A nanobody on a Sulfurimonas N-terminal domain: reading the interface one step at a time

The target is an N-terminal domain-containing protein from Sulfurimonas sp.; the stretch used here may be just one domain of it.

Target sequence: MQTQNNNTTEQRHYRKTVIELYTEAVDKVTSSRLSAQQVSASGNNFTGLNNNILANAQKELGYKSNVWFTEKQMQEQNLVQIDEDNYGVILFSTYLKDIEGTNRKEKALRFYKVFNKDALETIPL

The binder is a nanobody of 122 residues, numbered straight along the chain rather than by an antibody scheme.

Starting nanobody: QVQLQESGGGLVQAGGSLRLSCAASGTTSGITYMGWYRQAPGKERELVASIRSDGSTNYADSVKGRFTISRDNAKNTVYLQMNSLKPEDTAVYYCAVVGPNRYNPFLRYRYWGQGTQVTVSS

Backbone model:
């Protein structure tokens, strides 16, 4: 599976490839066994690995809310971070990526970040 | 990272006026919201006035008609003109701005100043 590890300077700020991040998340979730239901800001349930990553993060970080926002959802709702040093929680998804020089596609793994509702605040309009 | 410096506070008689200033420095590109908050002893911090990059403003009901917020984009400075001051306006006034997170410029963070005391005597 093609990772999202593009050879750019910004990708190296992660210090780890998407595969390394994925492997670490699986190991952590497997050992903790936490599976309490987590919900997106749009109201959809998280499932599988991503749900369990968030259940673990909720407990470890002491969040009461099970609601999580993407960066885009934070922008849409005028939400800002309470703590500038909060890097969010990394989740995983797959997408279809073109194989260069062909008409074929392959599955690739990418990550994205979400932020717990308790780590966010609104700015008055 | 953004740093804020307030000035213009002090002691004034009821009915008087003060003008607060807040200068933003550091990585000030991308500031989209500037505002003034206040906190009186024993009370929660409250929004007084705000101004966004499109020039739209918002005021607490208790200050409408008496306070005016404005900004000078060239100086990255926001002002609060406070007229017809009352003893109940006594508080520490804090400047706040919303700008990019220093680690992730796609995220937003609200930066706070140190505060300036305003005291209105009867």
């Amino acid at each position: 599976m093609q990772t999202q590890n593009n050879n750019t300077t910004e990708q190296r700020h992660y210090r780890k490839t998407v595969i390394e991040l994925y492997t670490e998340a699986v190991d952590k979730v497997t050992s903790s066994r936490l599976s309490a239901q987590q919900v997106s800001a749009s109201g959809n349930n998280f499932t599988g690995l991503n749900n369990n990553i968030l259940a673990n993060a909720q407990k470890e970080l002491g969040y009461k809310s099970n609601v999580w926002f993407t960066e885009k959802q934070m922008q849409e709702q005028n939400l800002v971070q309470i703590d500038e040093d909060n890097y969010g929680v990394i989740l995983f998804s797959t997408y279809l990526k073109d194989i260069e020089g062909t008409n074929r596609k392959e599955k690739a793994l990418r990550f994205y970040k979400v932020f717990n509702k308790d780590a966010l605040e609104t700015i008055p309009l | 990272q953004v740093q804020l410096q307030e000035s213009g506070g002090g002691l004034v008689q009821a009915g008087g006026s003060l003008r607060l200033s807040c200068a933003a420095s550091g990585t000030t590109s991308g500031i989209t919201y500037m505002g003034w908050y206040r906190q009186a002893p024993g009370k929660e911090r409250e929004l007084v006035a705000s101004i966004r990059s499109d020039g739209s403003t918002n005021y607490a009901d208790s200050v409408k008609g008496r306070f005016t917020i404005s900004r000078d984009n060239a100086k990255n400075t926001v002002y609060l003109q406070m007229n017809s001051l009352k003893p109940e306006d006594t508080a520490v006034y804090y400047c706040a701005v919303v700008g990019p997170n220093r680690y992730n410029p796609f995220l937003r963070y609200r930066y706070w100043g140190q505060g300036t005391q305003v005291t209105v005597s009867s």

Every structure and every binding outcome below is a computed prediction; nothing here has been measured.

The modelled site on the target has three parts. One is a helix carrying Glu71, Met74 and Gln75, with Phe115 on a strand nearby. The second is a loop running from Val80 through Gln81, Ile82, Asp83, Glu84 and Asp85 to Tyr87, rich in negative charge. The third is the tail end of the chain, with Glu121, Ile123, Pro124 and Leu125. The nanobody meets the helix and the loop mostly with CDR3, its longest loop, while CDR1, CDR2 and part of CDR3 reach the tail. At each step, mutations are made in the parent sequence, meaning the best design so far, and a variant replaces the parent only if it is predicted to bind better.

Step 1 makes the mutation S50R in CDR2. In the parent sequence, the binder's Ser50 is a small side chain with only marginal contact to the target's Leu125. In which direction does S50R push predicted binding?

Result: Downward, and by a large margin; the parent sequence stays. The model gives no dependable placement for Arg50, so its new contacts cannot be read. A likely reason is size and charge: a long, charged side chain replaces a small one beside a nonpolar target residue.

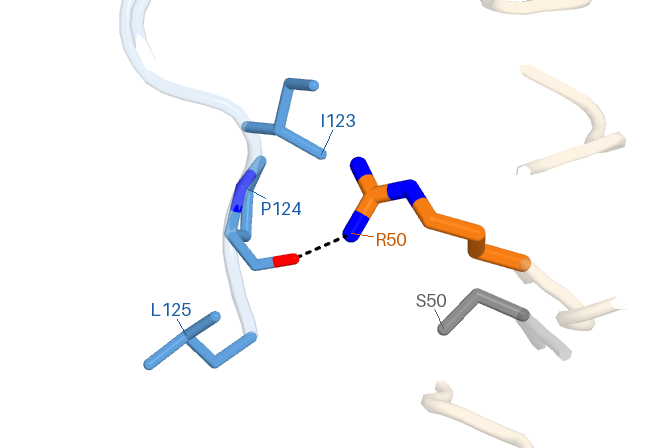
S50R on the binder, with the old side chain in gray, the new one in orange and the target's Ile123, Pro124 and Leu125 in blue. These views use one predicted model apiece and draw its polar contacts as dashes; a bond that most other predictions lack is treated as absent in the text.

Step 2 makes the mutation R102E in CDR3. The binder's Arg102 packs against the target's Glu84, forms a salt bridge with Asp85, and hydrogen-bonds to Glu84 through its own backbone. Does R102E cost us anything in predicted binding to the target?

Result: Yes, a great deal is lost, and the parent sequence is kept. The pose around Glu102 is too uncertain to list contacts. Charge offers a plausible explanation: a negative side chain now faces the target's negative Glu84 and Asp85.

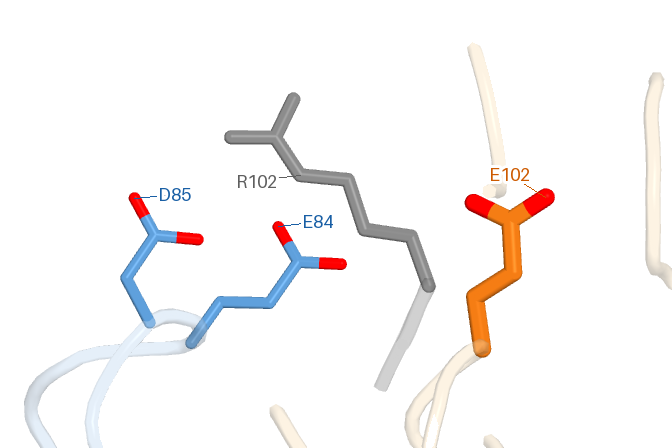
R102E on the binder, shown with the target's Glu84 and Asp85.

Step 3 makes the mutation Y111F, near the end of CDR3. The binder's Tyr111 packs on the target's Glu84 and hydrogen-bonds to it. Phe keeps the ring but has no hydroxyl. Does Y111F undermine what the parent sequence is predicted to do well?

Result: Yes, it undermines it, and the variant is set aside. Phe111 has no reliably modelled position. The loss probably reflects the missing hydroxyl, without which the side chain cannot hydrogen-bond to Glu84.

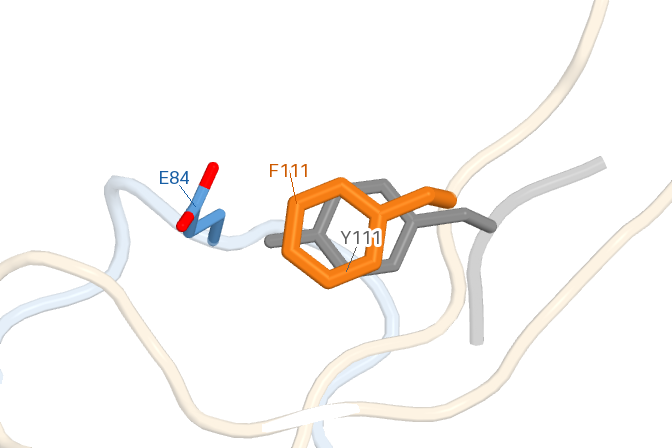
Y111F on the binder, shown with the target's Glu84.

Step 4 makes two CDR3 mutations together, V98L and R110Y. The binder's Val98 packs on the target's Ile123. Its Arg110 also packs there and forms a salt bridge with Glu121. We would like to know whether the double variant should be considered a downgrade from the parent sequence in predicted binding.

Result: Yes, a large downgrade; the parent sequence carries on. Neither new side chain is placed with confidence. Losing the positive charge opposite Glu121 may well matter, but with two mutations made at once, the drop cannot be assigned to either.

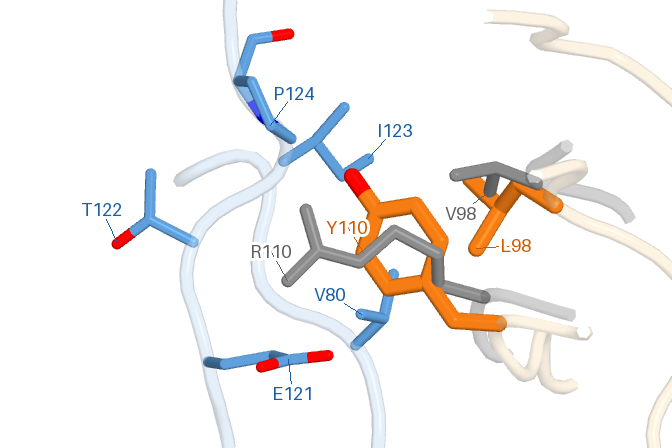
V98L and R110Y on the binder, shown with the target's Val80, Glu121, Thr122, Ile123 and Pro124.

Step 5 makes the mutation R108H in CDR3. The binder's Arg108 packs on the target's Val80, and its backbone hydrogen-bonds with the backbone of Gln81. How does R108H look for predicted binding?

Result: Poor; binding is expected to deteriorate, and Arg108 remains. Where His108 would sit is unclear from the model. One inference is that His is shorter than Arg and still polar, so it offers little to a nonpolar neighbor such as Val80.

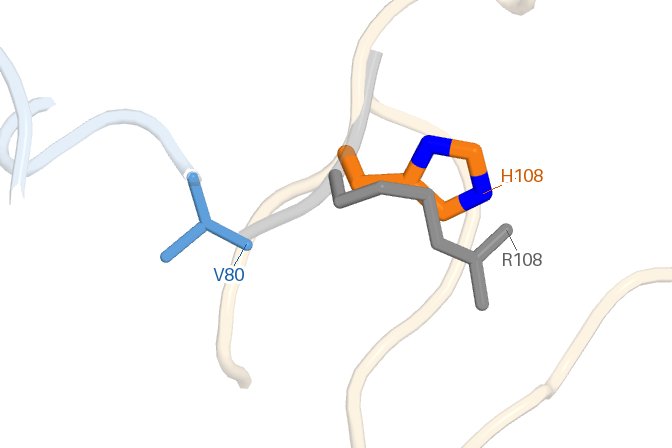
R108H on the binder, shown with the target's Val80.

Step 6 returns to position 111 with Y111H. As before, the binder's Tyr111 packs on the target's Glu84 and hydrogen-bonds to it. His is a smaller ring that is still polar. In which direction does Y111H push predicted binding?

Result: Downward, so Tyr111 stays in the parent sequence. No trustworthy contacts emerge for His111. Like Phe, His lacks the Tyr hydroxyl, and it is also smaller; polarity alone does not seem to be enough here.

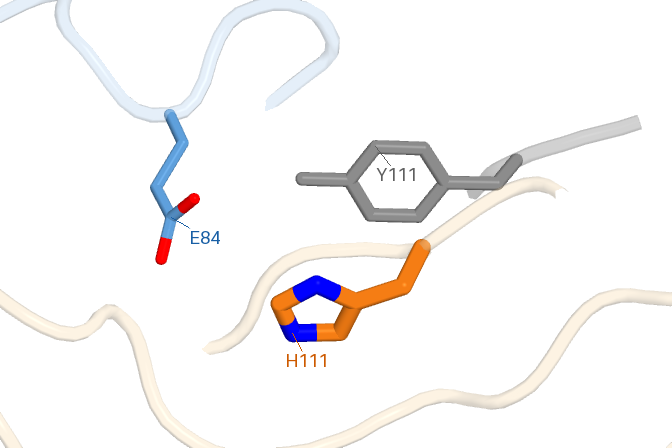
Y111H on the binder, shown with the target's Glu84.

Step 7 makes the mutation L107Y in CDR3. The binder's Leu107 packs among the target's Glu71, Met74, Gln81 and Phe115. Does L107Y cost us anything in predicted binding?

Result: Yes, binding is lost, and the parent sequence is unchanged. The model leaves the position of Tyr107 open. Tyr is bulkier than Leu and carries a polar hydroxyl, so it may fit poorly among these residues.

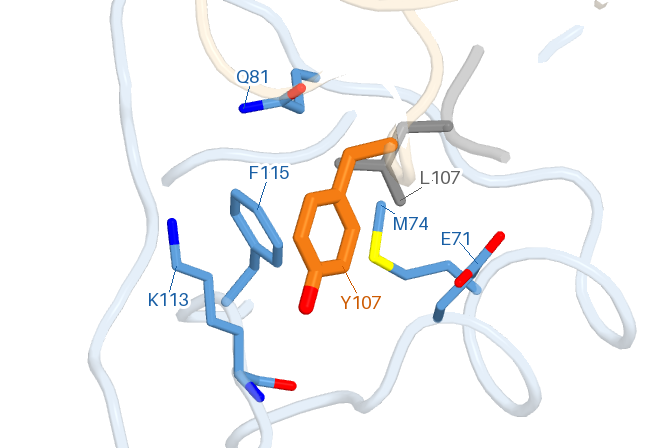
L107Y on the binder, shown with the target's Glu71, Met74, Gln81, Lys113 and Phe115.

Step 8 makes two CDR3 mutations together, F106L and R108L. The binder's Phe106 hydrogen-bonds to the target's Gln75 through its backbone. Arg108 packs on Val80 and shares a backbone-to-backbone hydrogen bond with Gln81. Does the pair undermine what the parent sequence is predicted to do well?

Result: No, it builds on it, and the double variant becomes the new parent sequence. Both backbone hydrogen bonds remain, and Leu108 now packs on the target's Asn78 as well as Val80. Elsewhere, the binder's Tyr103 gains packing on Glu84, while Arg102 loses its salt bridge with Asp85 and Tyr109 its packing on Gln81. Nonpolar Leu108 probably suits Val80 better than Arg does, but the share owed to each mutation is unknown.

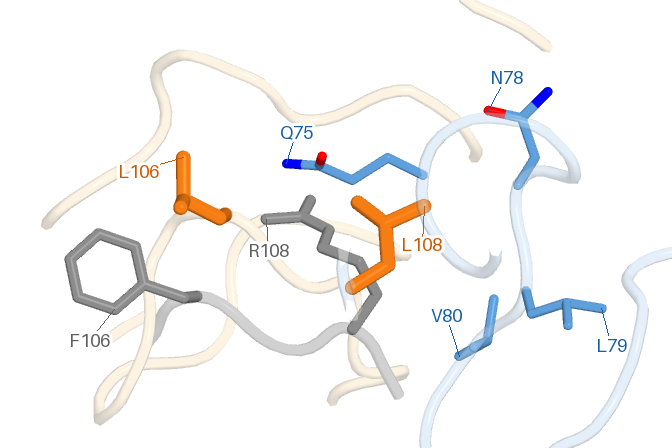
F106L and R108L on the binder, shown with the target's Gln75, Asn78, Leu79 and Val80.

Step 9 makes the mutation L107D. In the new parent sequence, the binder's Leu107 still packs on the target's Glu71, Met74, Gln81 and Phe115. We would like to know whether L107D should be considered a downgrade in predicted binding.

Result: Yes, a severe one; Leu107 is retained. Asp107 cannot be placed reliably. It swaps a nonpolar side chain for a negative one near Met74, Phe115 and the negative Glu71, a poor match on both polarity and charge.

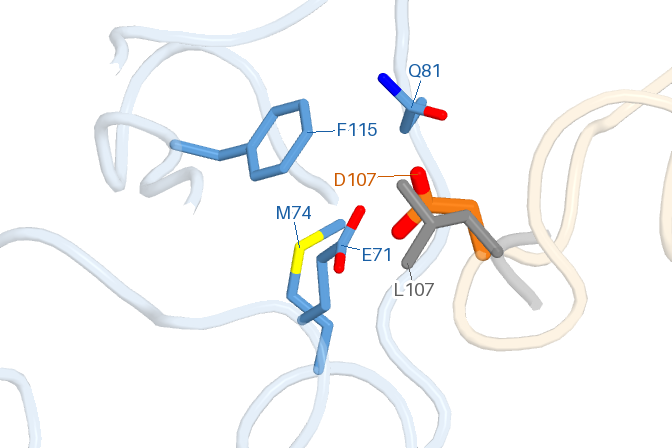
L107D on the binder, laid onto the earlier design's pose, with the target's Glu71, Met74, Gln81 and Phe115.

Step 10 makes the mutation Y33F in CDR1. The binder's Tyr33 packs on the target's Ile123. The change removes only the hydroxyl. How does Y33F look for predicted binding?

Result: Unremarkable, with binding about the same, so the parent sequence keeps Tyr33. Phe33 packs on Ile123 just as Tyr33 does. The hydroxyl seems to contribute little here, in contrast to position 111.

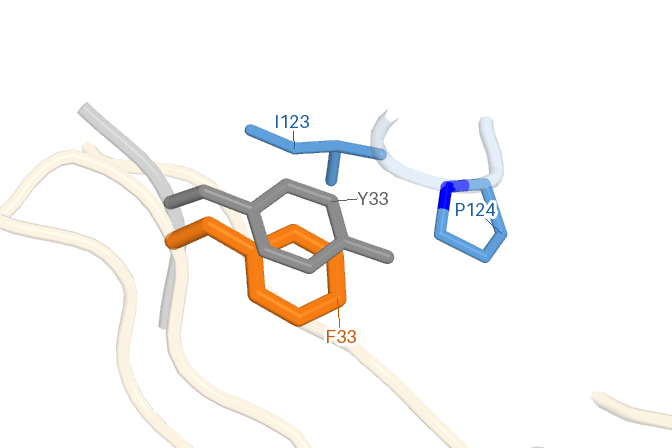
Y33F on the binder, shown with the target's Ile123 and Pro124.

Step 11 makes two CDR3 mutations together, N101A and R102D. The binder's Asn101 hydrogen-bonds to the target's Gln81 and to the backbone of Glu84. Arg102 packs on Glu84, hydrogen-bonds to it through its own backbone and, in this parent sequence, forms a salt bridge with it. In which direction does the pair push predicted binding?

Result: Sharply downward; both original residues stay. The modelled interface is too uncertain to show what replaces their contacts. The pair removes a hydrogen-bonding side chain and reverses a charge facing Glu84, and either could be to blame.

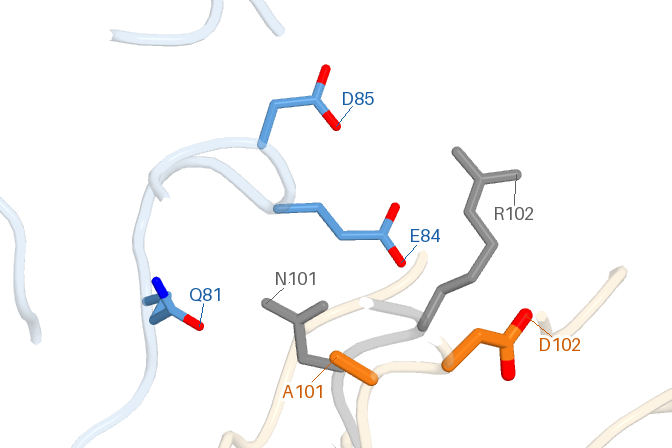
N101A and R102D on the binder, laid onto the earlier design's pose, with the target's Gln81, Glu84 and Asp85.

Step 12 makes the mutation L107I. The binder's Leu107 has the same target neighbors as before: Glu71, Met74, Gln81 and Phe115. Ile is equally nonpolar and similar in size, but branches differently. Does L107I cost us anything in predicted binding?

Result: Yes, some binding is lost, and Leu107 stays. Contacts for Ile107 are not resolved. Since polarity and size barely change, side-chain shape is the likeliest cause, though the model does not show it directly.

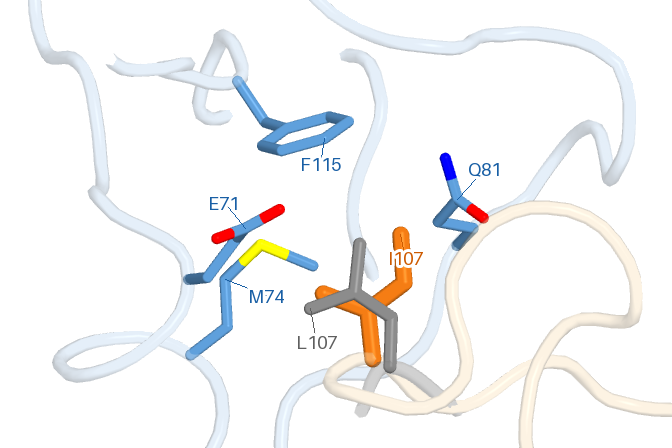
L107I on the binder, shown with the target's Glu71, Met74, Gln81 and Phe115.

Step 13 makes the mutation Y33W in CDR1. The binder's Tyr33 packs on the target's Ile123. Trp is a larger aromatic side chain. Does Y33W undermine what the parent sequence is predicted to do well?

Result: No, it improves on it, and Y33W joins the parent sequence. Trp33 packs on both Ile123 and Pro124 and hydrogen-bonds to the backbone of Pro124. The binder's Ser50 also gains a hydrogen bond to the backbone of Leu125. The larger aromatic surface probably helps cover the target's nonpolar tail.

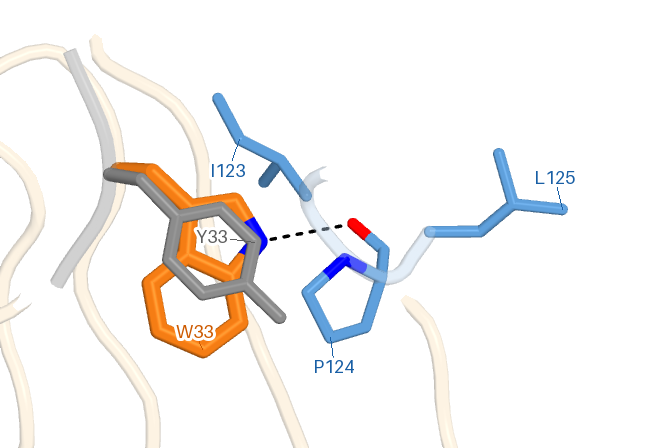
Y33W on the binder, shown with the target's Ile123, Pro124 and Leu125.

Step 14 makes two CDR3 mutations together, N101L and Y109D. The binder's Asn101 hydrogen-bonds to the target's Gln81 and to the backbone of Glu84, while Tyr109 packs on Ile82, Asp83 and Glu84. We would like to know whether this pair should be considered a downgrade in predicted binding.

Result: Yes, a large downgrade, and neither mutation is kept. The model commits to no clear arrangement for the new side chains. Leu101 cannot make Asn's side-chain hydrogen bonds, and Asp109 brings negative charge toward Asp83 and Glu84; the two effects cannot be separated.

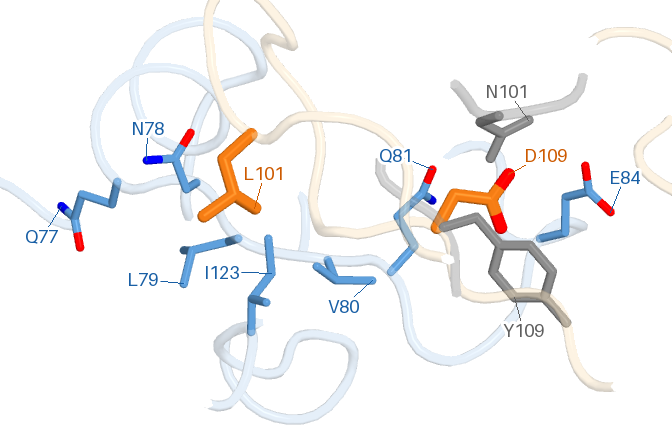
N101L and Y109D on the binder, laid onto the earlier design's pose, with the target's Gln77, Asn78, Leu79, Val80, Gln81, Glu84 and Ile123.

Step 15 makes the mutation R110L in CDR3. The binder's Arg110 forms a salt bridge with the target's Glu121. How does R110L look for predicted binding?

Result: Poor; binding is expected to fall steeply, so Arg110 stays. Leu110 has no well-defined set of contacts. This mutation stands alone, so the loss does belong to position 110, and the missing positive charge opposite Glu121 is the natural suspect.

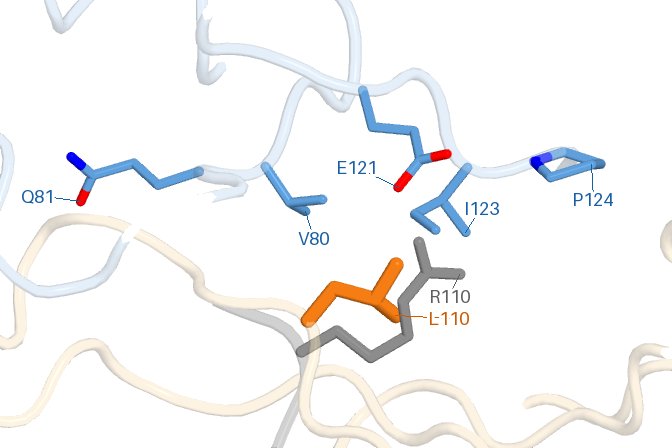
R110L on the binder, shown with the target's Val80, Gln81, Glu121, Ile123 and Pro124.

Step 16 makes the mutation T32I in CDR1. The binder's Thr32 has no steady contact with the target, though its neighbor Trp33 packs on Ile123 and Pro124. In which direction does T32I push predicted binding?

Result: Upward, and T32I is carried forward. Ile32 now packs on the target's Ile123, while the binder's framework residue Leu47 loses its packing on Pro124. A nonpolar side chain meeting another nonpolar one is the probable gain, and it appears to outweigh that loss.

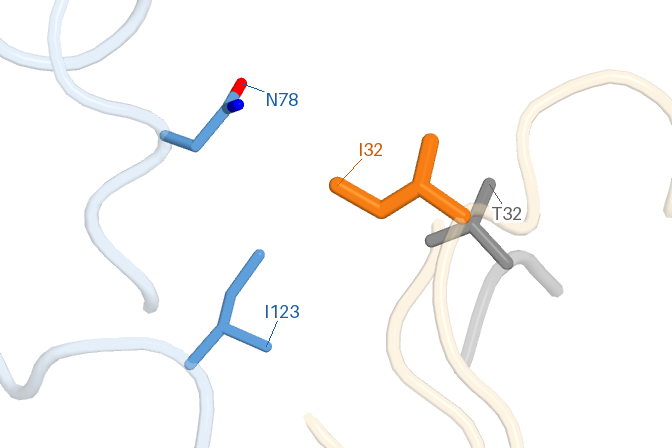
T32I on the binder, shown with the target's Asn78 and Ile123.

The overall best is therefore the design carrying T32I, Y33W, F106L and R108L. It is predicted to bind far better than the starting nanobody, though confidence in its modelled interface is only moderate.

Final nanobody: QVQLQESGGGLVQAGGSLRLSCAASGTTSGIIWMGWYRQAPGKERELVASIRSDGSTNYADSVKGRFTISRDNAKNTVYLQMNSLKPEDTAVYYCAVVGPNRYNPLLLYRYWGQGTQVTVSS

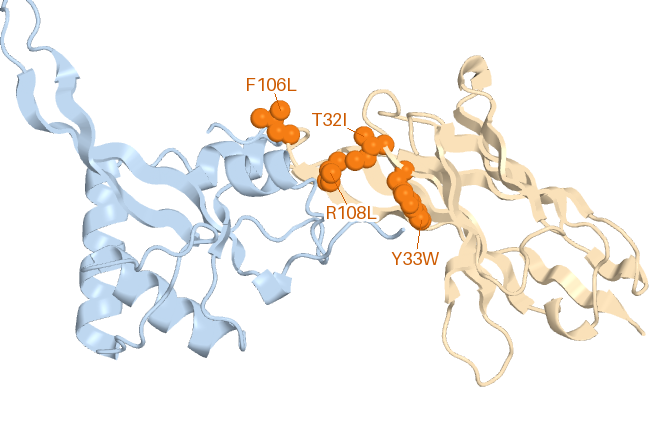
The whole final complex, with the target in pale blue, the binder in pale orange, and the side chains that differ from the start as orange spheres.

What does this target want from a binder? At its tail, around Ile123, Pro124 and Leu125, the predictions favor nonpolar and aromatic side chains from CDR1: Ile at 32 and Trp at 33, with Tyr and Phe about equal at 33 but behind Trp. Position 50 is best kept small, since Arg there is predicted to be very costly.

Beside the target's negative residues, the predictions favor positive charge. Arg110 opposite Glu121 should stay, as Leu alone fares far worse. Arg102 should stay near Glu84 and Asp85, as Glu alone also fares far worse. Tyr111 needs both its ring and its hydroxyl, because neither Phe nor His is predicted to replace it.

Against the helix and Phe115, Leu107 is the side chain to keep: Ile, Tyr and Asp all fall short, Asp most of all. At 108, Leu looks favorable beside Val80 and His does not, although Leu was tried only together with F106L. Asn101 and Tyr109 are also worth keeping, but more tentatively, since they changed only in pairs. Above all, the predictions advise against placing new negative charge near Glu71, Asp83, Glu84 or Asp85.